# Nanobody design against a Halococcus thailandensis HTH domain-containing protein

Target sequence, possibly one domain of the full protein: MIPVTEERDDEGQYSSSWSEADFLEALREFDGVAGTRDVAERVGCSRKTAYRWLTDLAEKNEIDQRTAGRELIWLLAEDG

Starting nanobody (VHH), numbered sequentially along the chain: QVQLQESGGGLVQAGGSLRLSCAGSGRTSDIELNAWFRQAPGKEREFVSSIFPSDGSTVYRDSVKGRFTIARDNAANAVYLQMNSLKPEDTAVYYCAARGSGRTGLYWGQGTQVTVSS

The two are predicted to dock like this:
Amino acid sequence: MIPVTEERDDEGQYSSSWSEADFLEALREFDGVAGTRDVAERVGCSRKTAYRWLTDLAEKNEIDQRTAGRELIWLLAEDG
Amino acid sequence: QVQLQESGGGLVQAGGSLRLSCAGSGRTSDIELNAWFRQAPGKEREFVSSIFPSDGSTVYRDSVKGRFTIARDNAANAVYLQMNSLKPEDTAVYYCAARGSGRTGLYWGQGTQVTVSS
């Protein structure tokens, strides 16, 4: 097994620089309603990375989080 | 596959009310989220409200909280949006949408026009 470390943990990205704007834009591309996997695929990151950024946005009340079955759904319900 | 059909749009005076309906057909037992979106002329489509069939919880766009109410009739597989205290800025095409379990993206209806005159 050869580990691939293209993504890093929450302390930062060594080879890439995502921002909150990247995740908000991805969510807007899904009309403001998307699962974690949807956002990760659109941004080009792992689900773990998308989850951390989306959770941070939700903690700042910039987006909403809801559980739908086995998925987390993220909702952009604020103006702007 | 899921098909969605909106109804109930129309012309209404500011301060008035309308009730939108969304009938679902096809494989509807897997729907885990129902939502309403709207698109005003020259603007991007925006989220309005959602309801989660599993626990009945709801989410509302800030600008419609207290004026709009989403509801779902699980037996009829129908979703409603009660719109009260309508304002000219609520003028838009309203779309019903649904998300199926284990799927990416949303199923969309064709839209119903709501026009609020001042």

The site on the target combined a strand surface (Asp64, Arg66, Ala68, Glu71, Ile73, Leu75), loops (Asp31, Val33 to Gly35, Ala77 to Asp79) and the helical residues Phe30 and Asp38. Its nonpolar side chains lay among mostly acidic neighbours. All structures and binding effects described here came from computer models, not from measurements.

## CDR2 and CDR3 along the strands

The first variant combined F52V in CDR2 with R99Y in CDR3, and predicted affinity fell sharply. In the parent sequence, Phe52 had covered the target's Arg66, Ala68, Ile73 and Leu75, while Arg99 had formed salt bridges with its Asp38 and Glu71. The variant had no reliable pose, and the loss could not be assigned to either change.

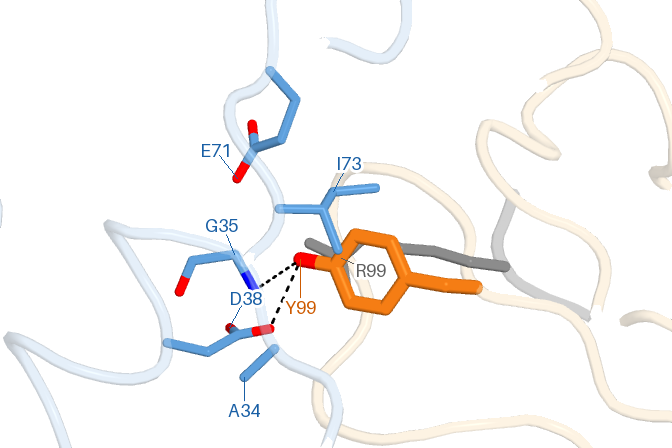
R99Y near the target's Asp38, Glu71 and Ile73, with the old side chain gray, the new one orange and target residues blue. Only one of the repeated predictions is pictured each time, with dashes for its possible hydrogen bonds; the text counts only contacts that most of the models share.

V59N alone also caused a large fall in predicted affinity. The CDR2 valine had rested on the target's Arg66 and Leu75, and with asparagine no dependable complex was found. A polar amide probably made a poor cover for the leucine and the arginine's aliphatic stem.

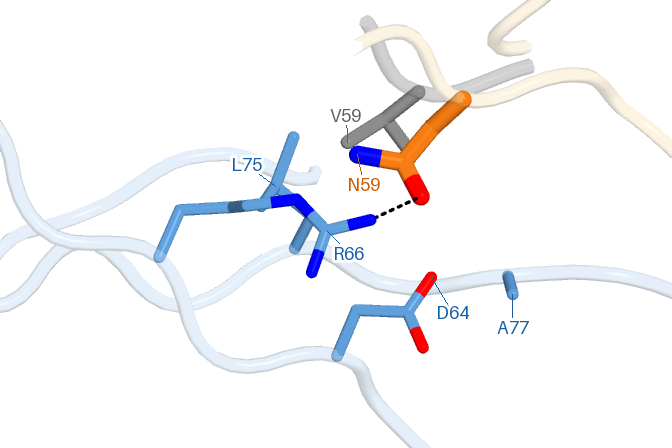
V59N beside the target's Asp64, Arg66, Leu75 and Ala77.

With V59P and R99W together, predicted affinity dropped steeply and the pose became uncertain. Proline may have distorted the binder strand facing the target's Leu75, while tryptophan removed the salt bridges of Arg99 and added bulk.

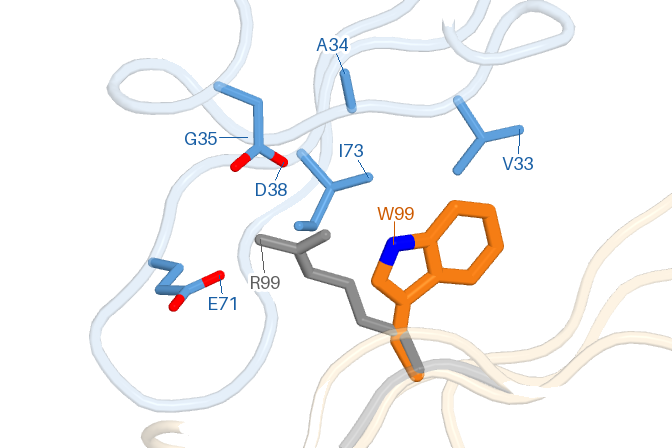
R99W near the target's Asp38, Glu71 and Ile73, with the variant laid onto the earlier design's pose.

## CDR1 and CDR3 around target Val33, Glu71 and Ile73

Pairing E32L in CDR1 with R99Y raised predicted affinity greatly, and this variant became the parent sequence. Glu32 had touched the target's Ala68 while holding a negative charge close to Glu71. Leucine removed that charge and lay against Ala68, Glu71 and Ile73. Tyr99 traded salt bridges for packing on the target's Val33, Ala34 and Ile73, plus a hydrogen bond to Glu71. Elsewhere in the binder, Ser101 gained a hydrogen bond to Glu71 and Leu106 reached target Val33.

Less repulsion and better nonpolar coverage plausibly shared the credit. Since R99Y was also in the first variant, either F52V had been harmful there or the tyrosine needed Leu32.

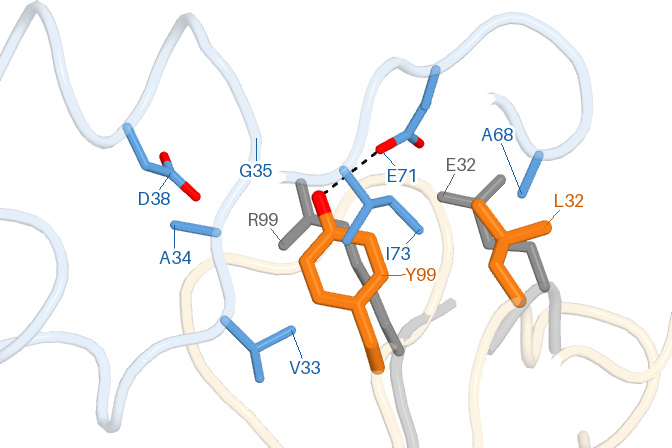
R99Y and E32L with the target's Val33, Ala34, Ala68, Glu71 and Ile73.

L32D, Y99W and S101N together sent predicted affinity far below that of the new parent sequence. No credible pose remained. All three original residues had contacted the target's Glu71, and aspartate probably restored the repulsion there, although the other changes may have contributed.

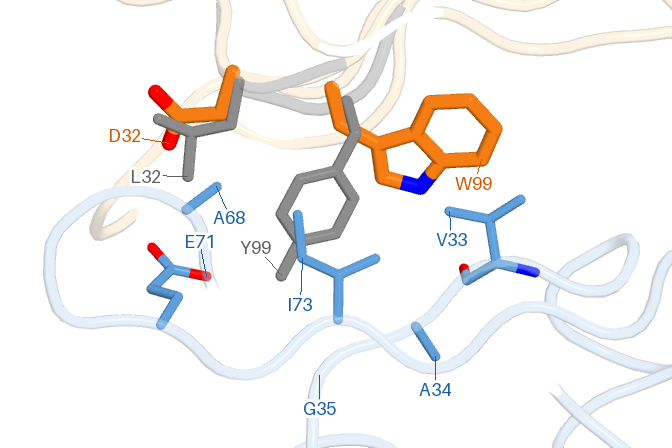
Y99W and L32D near the target's Glu71 and Ile73, with the variant laid onto the earlier design's pose.

Predicted affinity fell a long way with L106F. The CDR3 phenylalanine still touched target Val33, and the binder's Tyr99 gained a hydrogen bond to Asp38. However, Tyr99 lost target Val33, Leu32 lost Ile73 and framework Phe47 lost Ala77. The larger ring seemed to unsettle the surrounding packing.

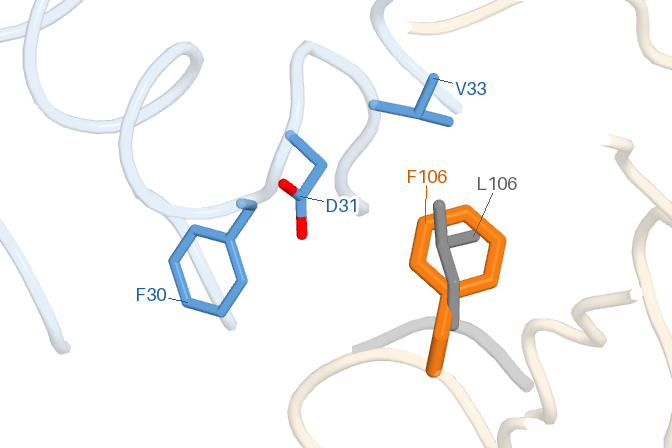
L106F beside the target's Phe30, Asp31 and Val33.

The CDR3 pair R103N and L106N lowered predicted affinity drastically, leaving no trustworthy pose. Arg103 had only grazed the target's Asp38, so putting an amide in place of the leucine on target Val33 was the likelier cause.

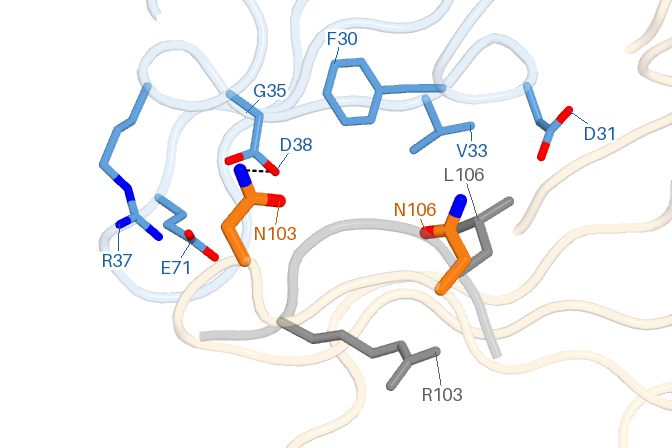
L106N and R103N near the target's Phe30, Val33 and Asp38.

Y99F with T104I produced a large fall in predicted affinity. Both changes removed a hydroxyl. Phe99 lay on the target's Gly35 and Ile73 but lost Val33, Ala34 and the hydrogen bond to Glu71. Thr104 had hydrogen-bonded to the target's Asp38, whereas isoleucine made no lasting contact. Carboxylates accept hydrogen bonds readily, so either missing donor could have mattered.

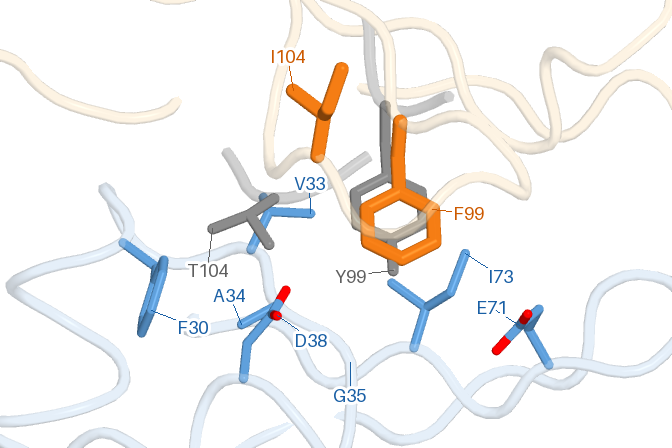
Y99F and T104I with the target's Gly35, Asp38, Glu71 and Ile73.

When L32H was combined with L106V, predicted affinity plunged and the complex could not be modelled reliably. Histidine offered the target's Ala68 and Ile73 a more polar surface, and valine may have been too short to reach target Val33.

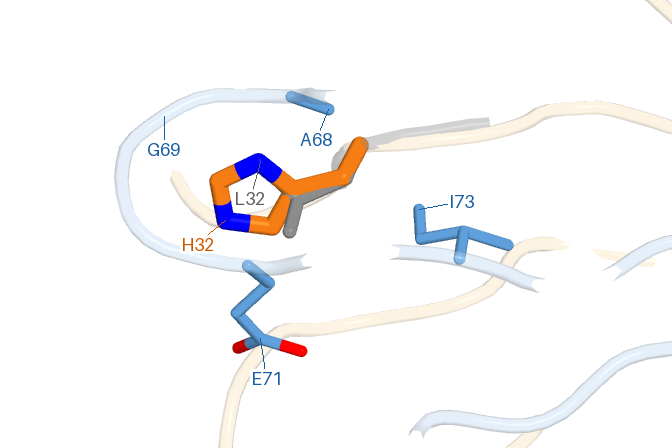
L32H near the target's Ala68, Glu71 and Ile73, with the variant laid onto the earlier design's pose.

Changing adjacent CDR1 residues, L32Q and L33I, likewise cut predicted affinity heavily. No convincing pose emerged. Glutamine made position 32 polar, and isoleucine reshaped a side chain that had touched the target's Val33, Ile73 and Leu75. Their effects could not be separated.

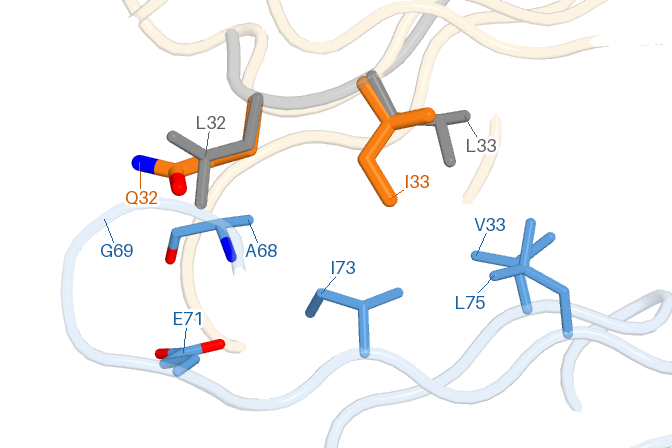
L32Q and L33I facing the target's Val33, Ala68, Glu71, Ile73 and Leu75.

## The CDR3 rim and the CDR2 face

Predicted affinity rose with R103E, which was carried into the parent sequence. Both arginine and glutamate only brushed the target's Asp38. The binder's Leu33 lost target Val33, and Tyr99 lost Ala34 and its hydrogen bond to Glu71. These contacts did not explain the gain.

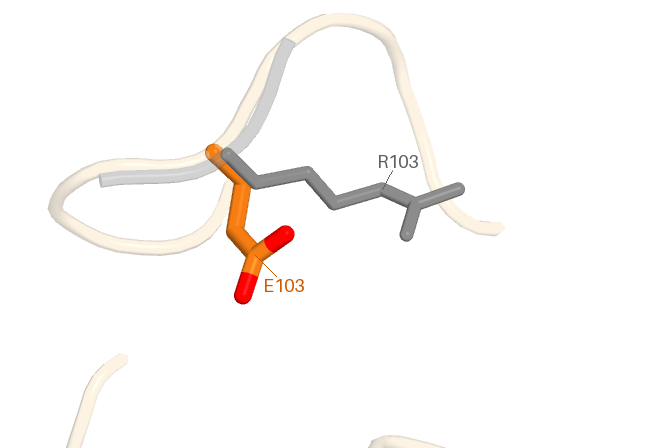
R103E, with no target residue close enough to be drawn.

S50V, T58Q and Y99L brought a steep decline in predicted affinity. In CDR2, Ser50 and Thr58 had lightly touched the target's Leu75 and Arg66, respectively, and their replacements made no stable contact. Leu99 only skimmed Ile73, where tyrosine had covered both it and target Val33, suggesting a need for the ring's reach.

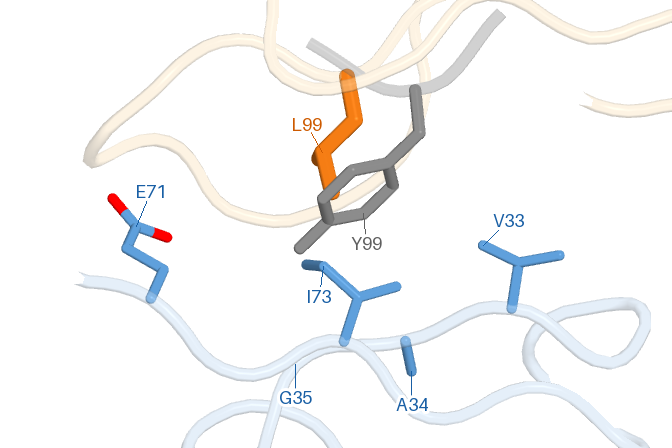
Y99L near the target's Val33, Glu71 and Ile73.

For S54V, T104S and L106P, predicted affinity was far lower and the pose unresolved. Ser54 had been marginal, near the target's Ala68. Serine kept the hydroxyl of Thr104 but lacked its methyl, which may have helped it pack on the target's Phe30 and Asp38. Proline could have both bent CDR3 and uncovered target Val33.

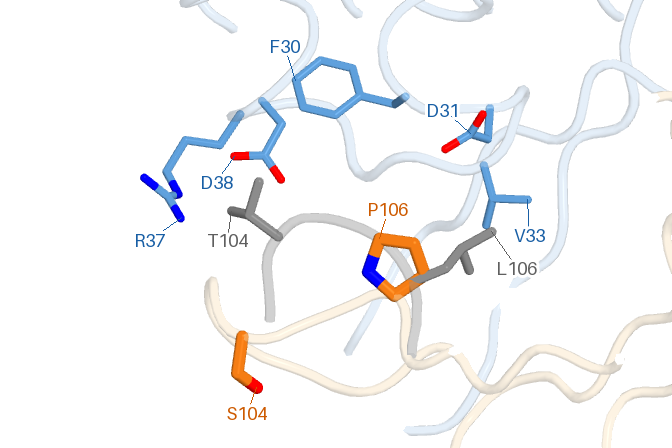
T104S and L106P near the target's Phe30, Val33 and Asp38, with the variant laid onto the earlier design's pose.

S101A left predicted affinity essentially unchanged, and the parent sequence was retained. Alanine gave up the hydrogen bond to the target's Glu71 and hardly touched it. That bond apparently added little, perhaps because water could satisfy the carboxylate equally well.

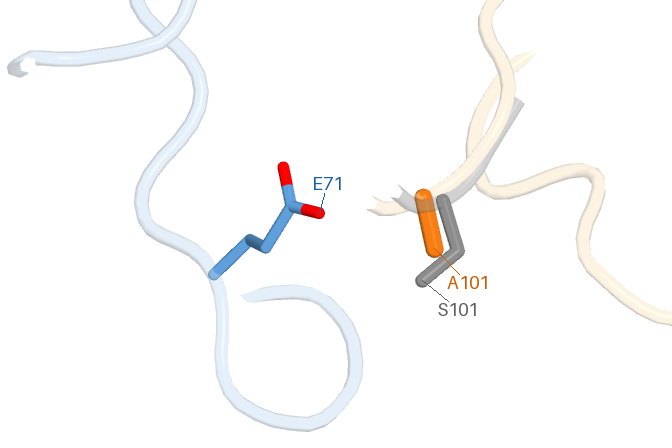
S101A beside the target's Glu71.

After V59T, predicted affinity fell sharply. Valine had packed on the target's Leu75, while threonine held no consistent contact. The binder's Phe47 also slipped from Leu75 and Ala77 toward Glu78. Threonine has nearly the shape of valine, so this result, like V59N, pointed to a need for nonpolar character.

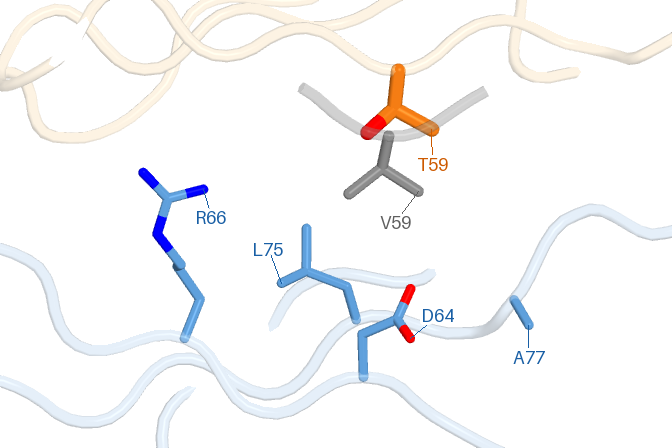
V59T beside the target's Asp64, Arg66, Leu75 and Ala77.

S54F with E103H lowered predicted affinity, though less severely. Phe54 lost the serine's faint contact with the target's Ala68, and His103 stayed at the fringe of Asp38. The backbone of binder Gly102 lost a hydrogen bond to Glu71, but the contacts gave no clear explanation.

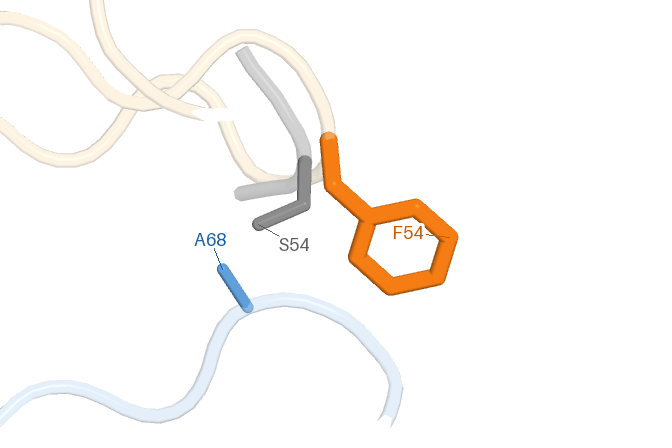
S54F near the target's Ala68.

A large drop in predicted affinity followed S54A and Y99A. The variant had no well-defined pose. Because Ser54 had made so little contact, stripping the tyrosine ring from the target's Val33 and Ile73 was the more probable cause.

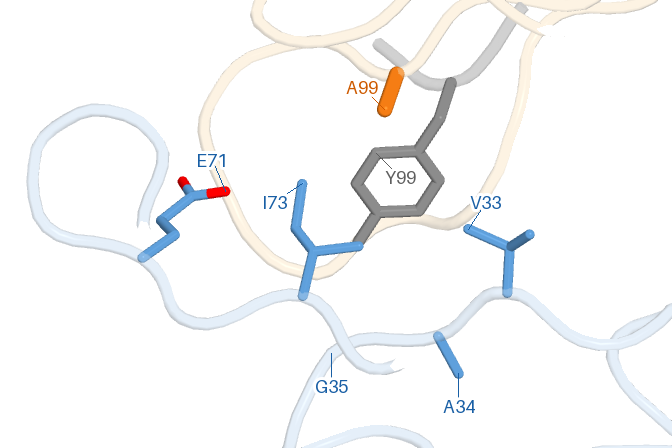
Y99A near the target's Val33, Glu71 and Ile73.

L33V, F52I and G100L together raised predicted affinity, and all were kept. The binder's new Val33 settled on the target's Ile73, which leucine had only grazed in the parent sequence. Ile52 contacted both Arg66 and Ala68, where phenylalanine had by then packed only on Arg66. Leu100, like glycine, made no persistent contact.

The binder's Thr58 gained a backbone hydrogen bond to Arg66, while Leu32 lost Ile73, Val59 lost Leu75 and Gly102 lost its bond to Glu71. Smaller branched side chains may have fitted the strands more closely, but no change was isolated.

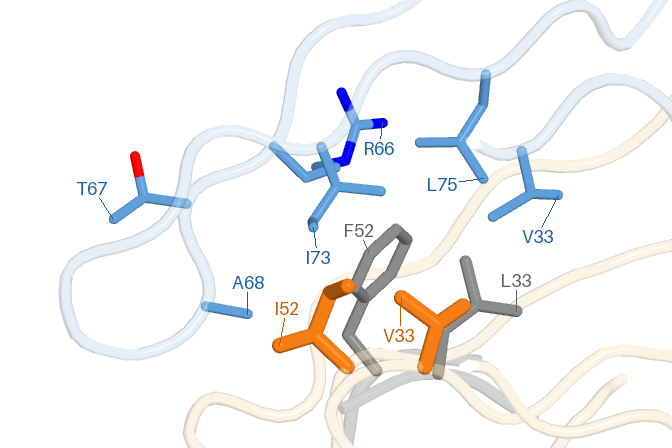
F52I and L33V against the target's Arg66, Ala68 and Ile73.

## The assembled interface

This last variant was the best overall. It carried E32L, L33V, F52I, R99Y, G100L and R103E, with a confidently modelled interface and a predicted affinity far above that of the starting nanobody.

Final sequence: QVQLQESGGGLVQAGGSLRLSCAGSGRTSDILVNAWFRQAPGKEREFVSSIIPSDGSTVYRDSVKGRFTIARDNAANAVYLQMNSLKPEDTAVYYCAAYLSGETGLYWGQGTQVTVSS

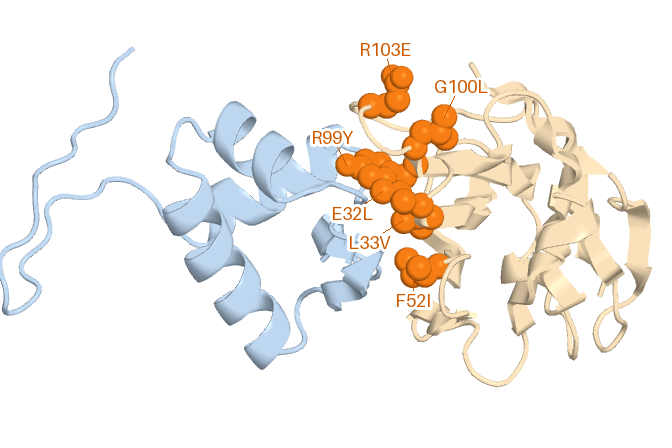
The whole final complex, with the target pale blue, the binder pale orange and side chains that differ from the start as orange spheres.

## What the target wants from a binder

Along the target's strands, the predictions favored aliphatic side chains: Leu32 on Ala68 and Glu71, binder Val33 on Ile73, Ile52 on Arg66 and Ala68, and Val59 on Asp64 and Arg66. In CDR3, they favored Tyr99 spanning target Val33 and Ile73 while hydrogen-bonding to the Gly35 backbone, Leu106 on target Val33, and Thr104 packing on Phe30 and donating a hydrogen bond to Asp38. Binder position 101 tolerated alanine, and glutamate was preferred to arginine at 103 for unclear reasons.

The framework supplied further contacts, though it was never varied. Its Phe47 covered the target's Leu75 and Ala77, Phe37 and Trp108 lay against Asp31, and Arg45 and Arg61 formed salt bridges with Asp31 and Glu78, respectively.

The predictions argued most directly against polar residues at binder position 59 and phenylalanine at 106. Variants with combined changes also cautioned against polar or acidic residues at 32, shorter or polar ones at 106, and replacing Tyr99 or Thr104. Overall, the models favored closely fitted nonpolar packing, with hydrogen-bond donors at its acidic edges.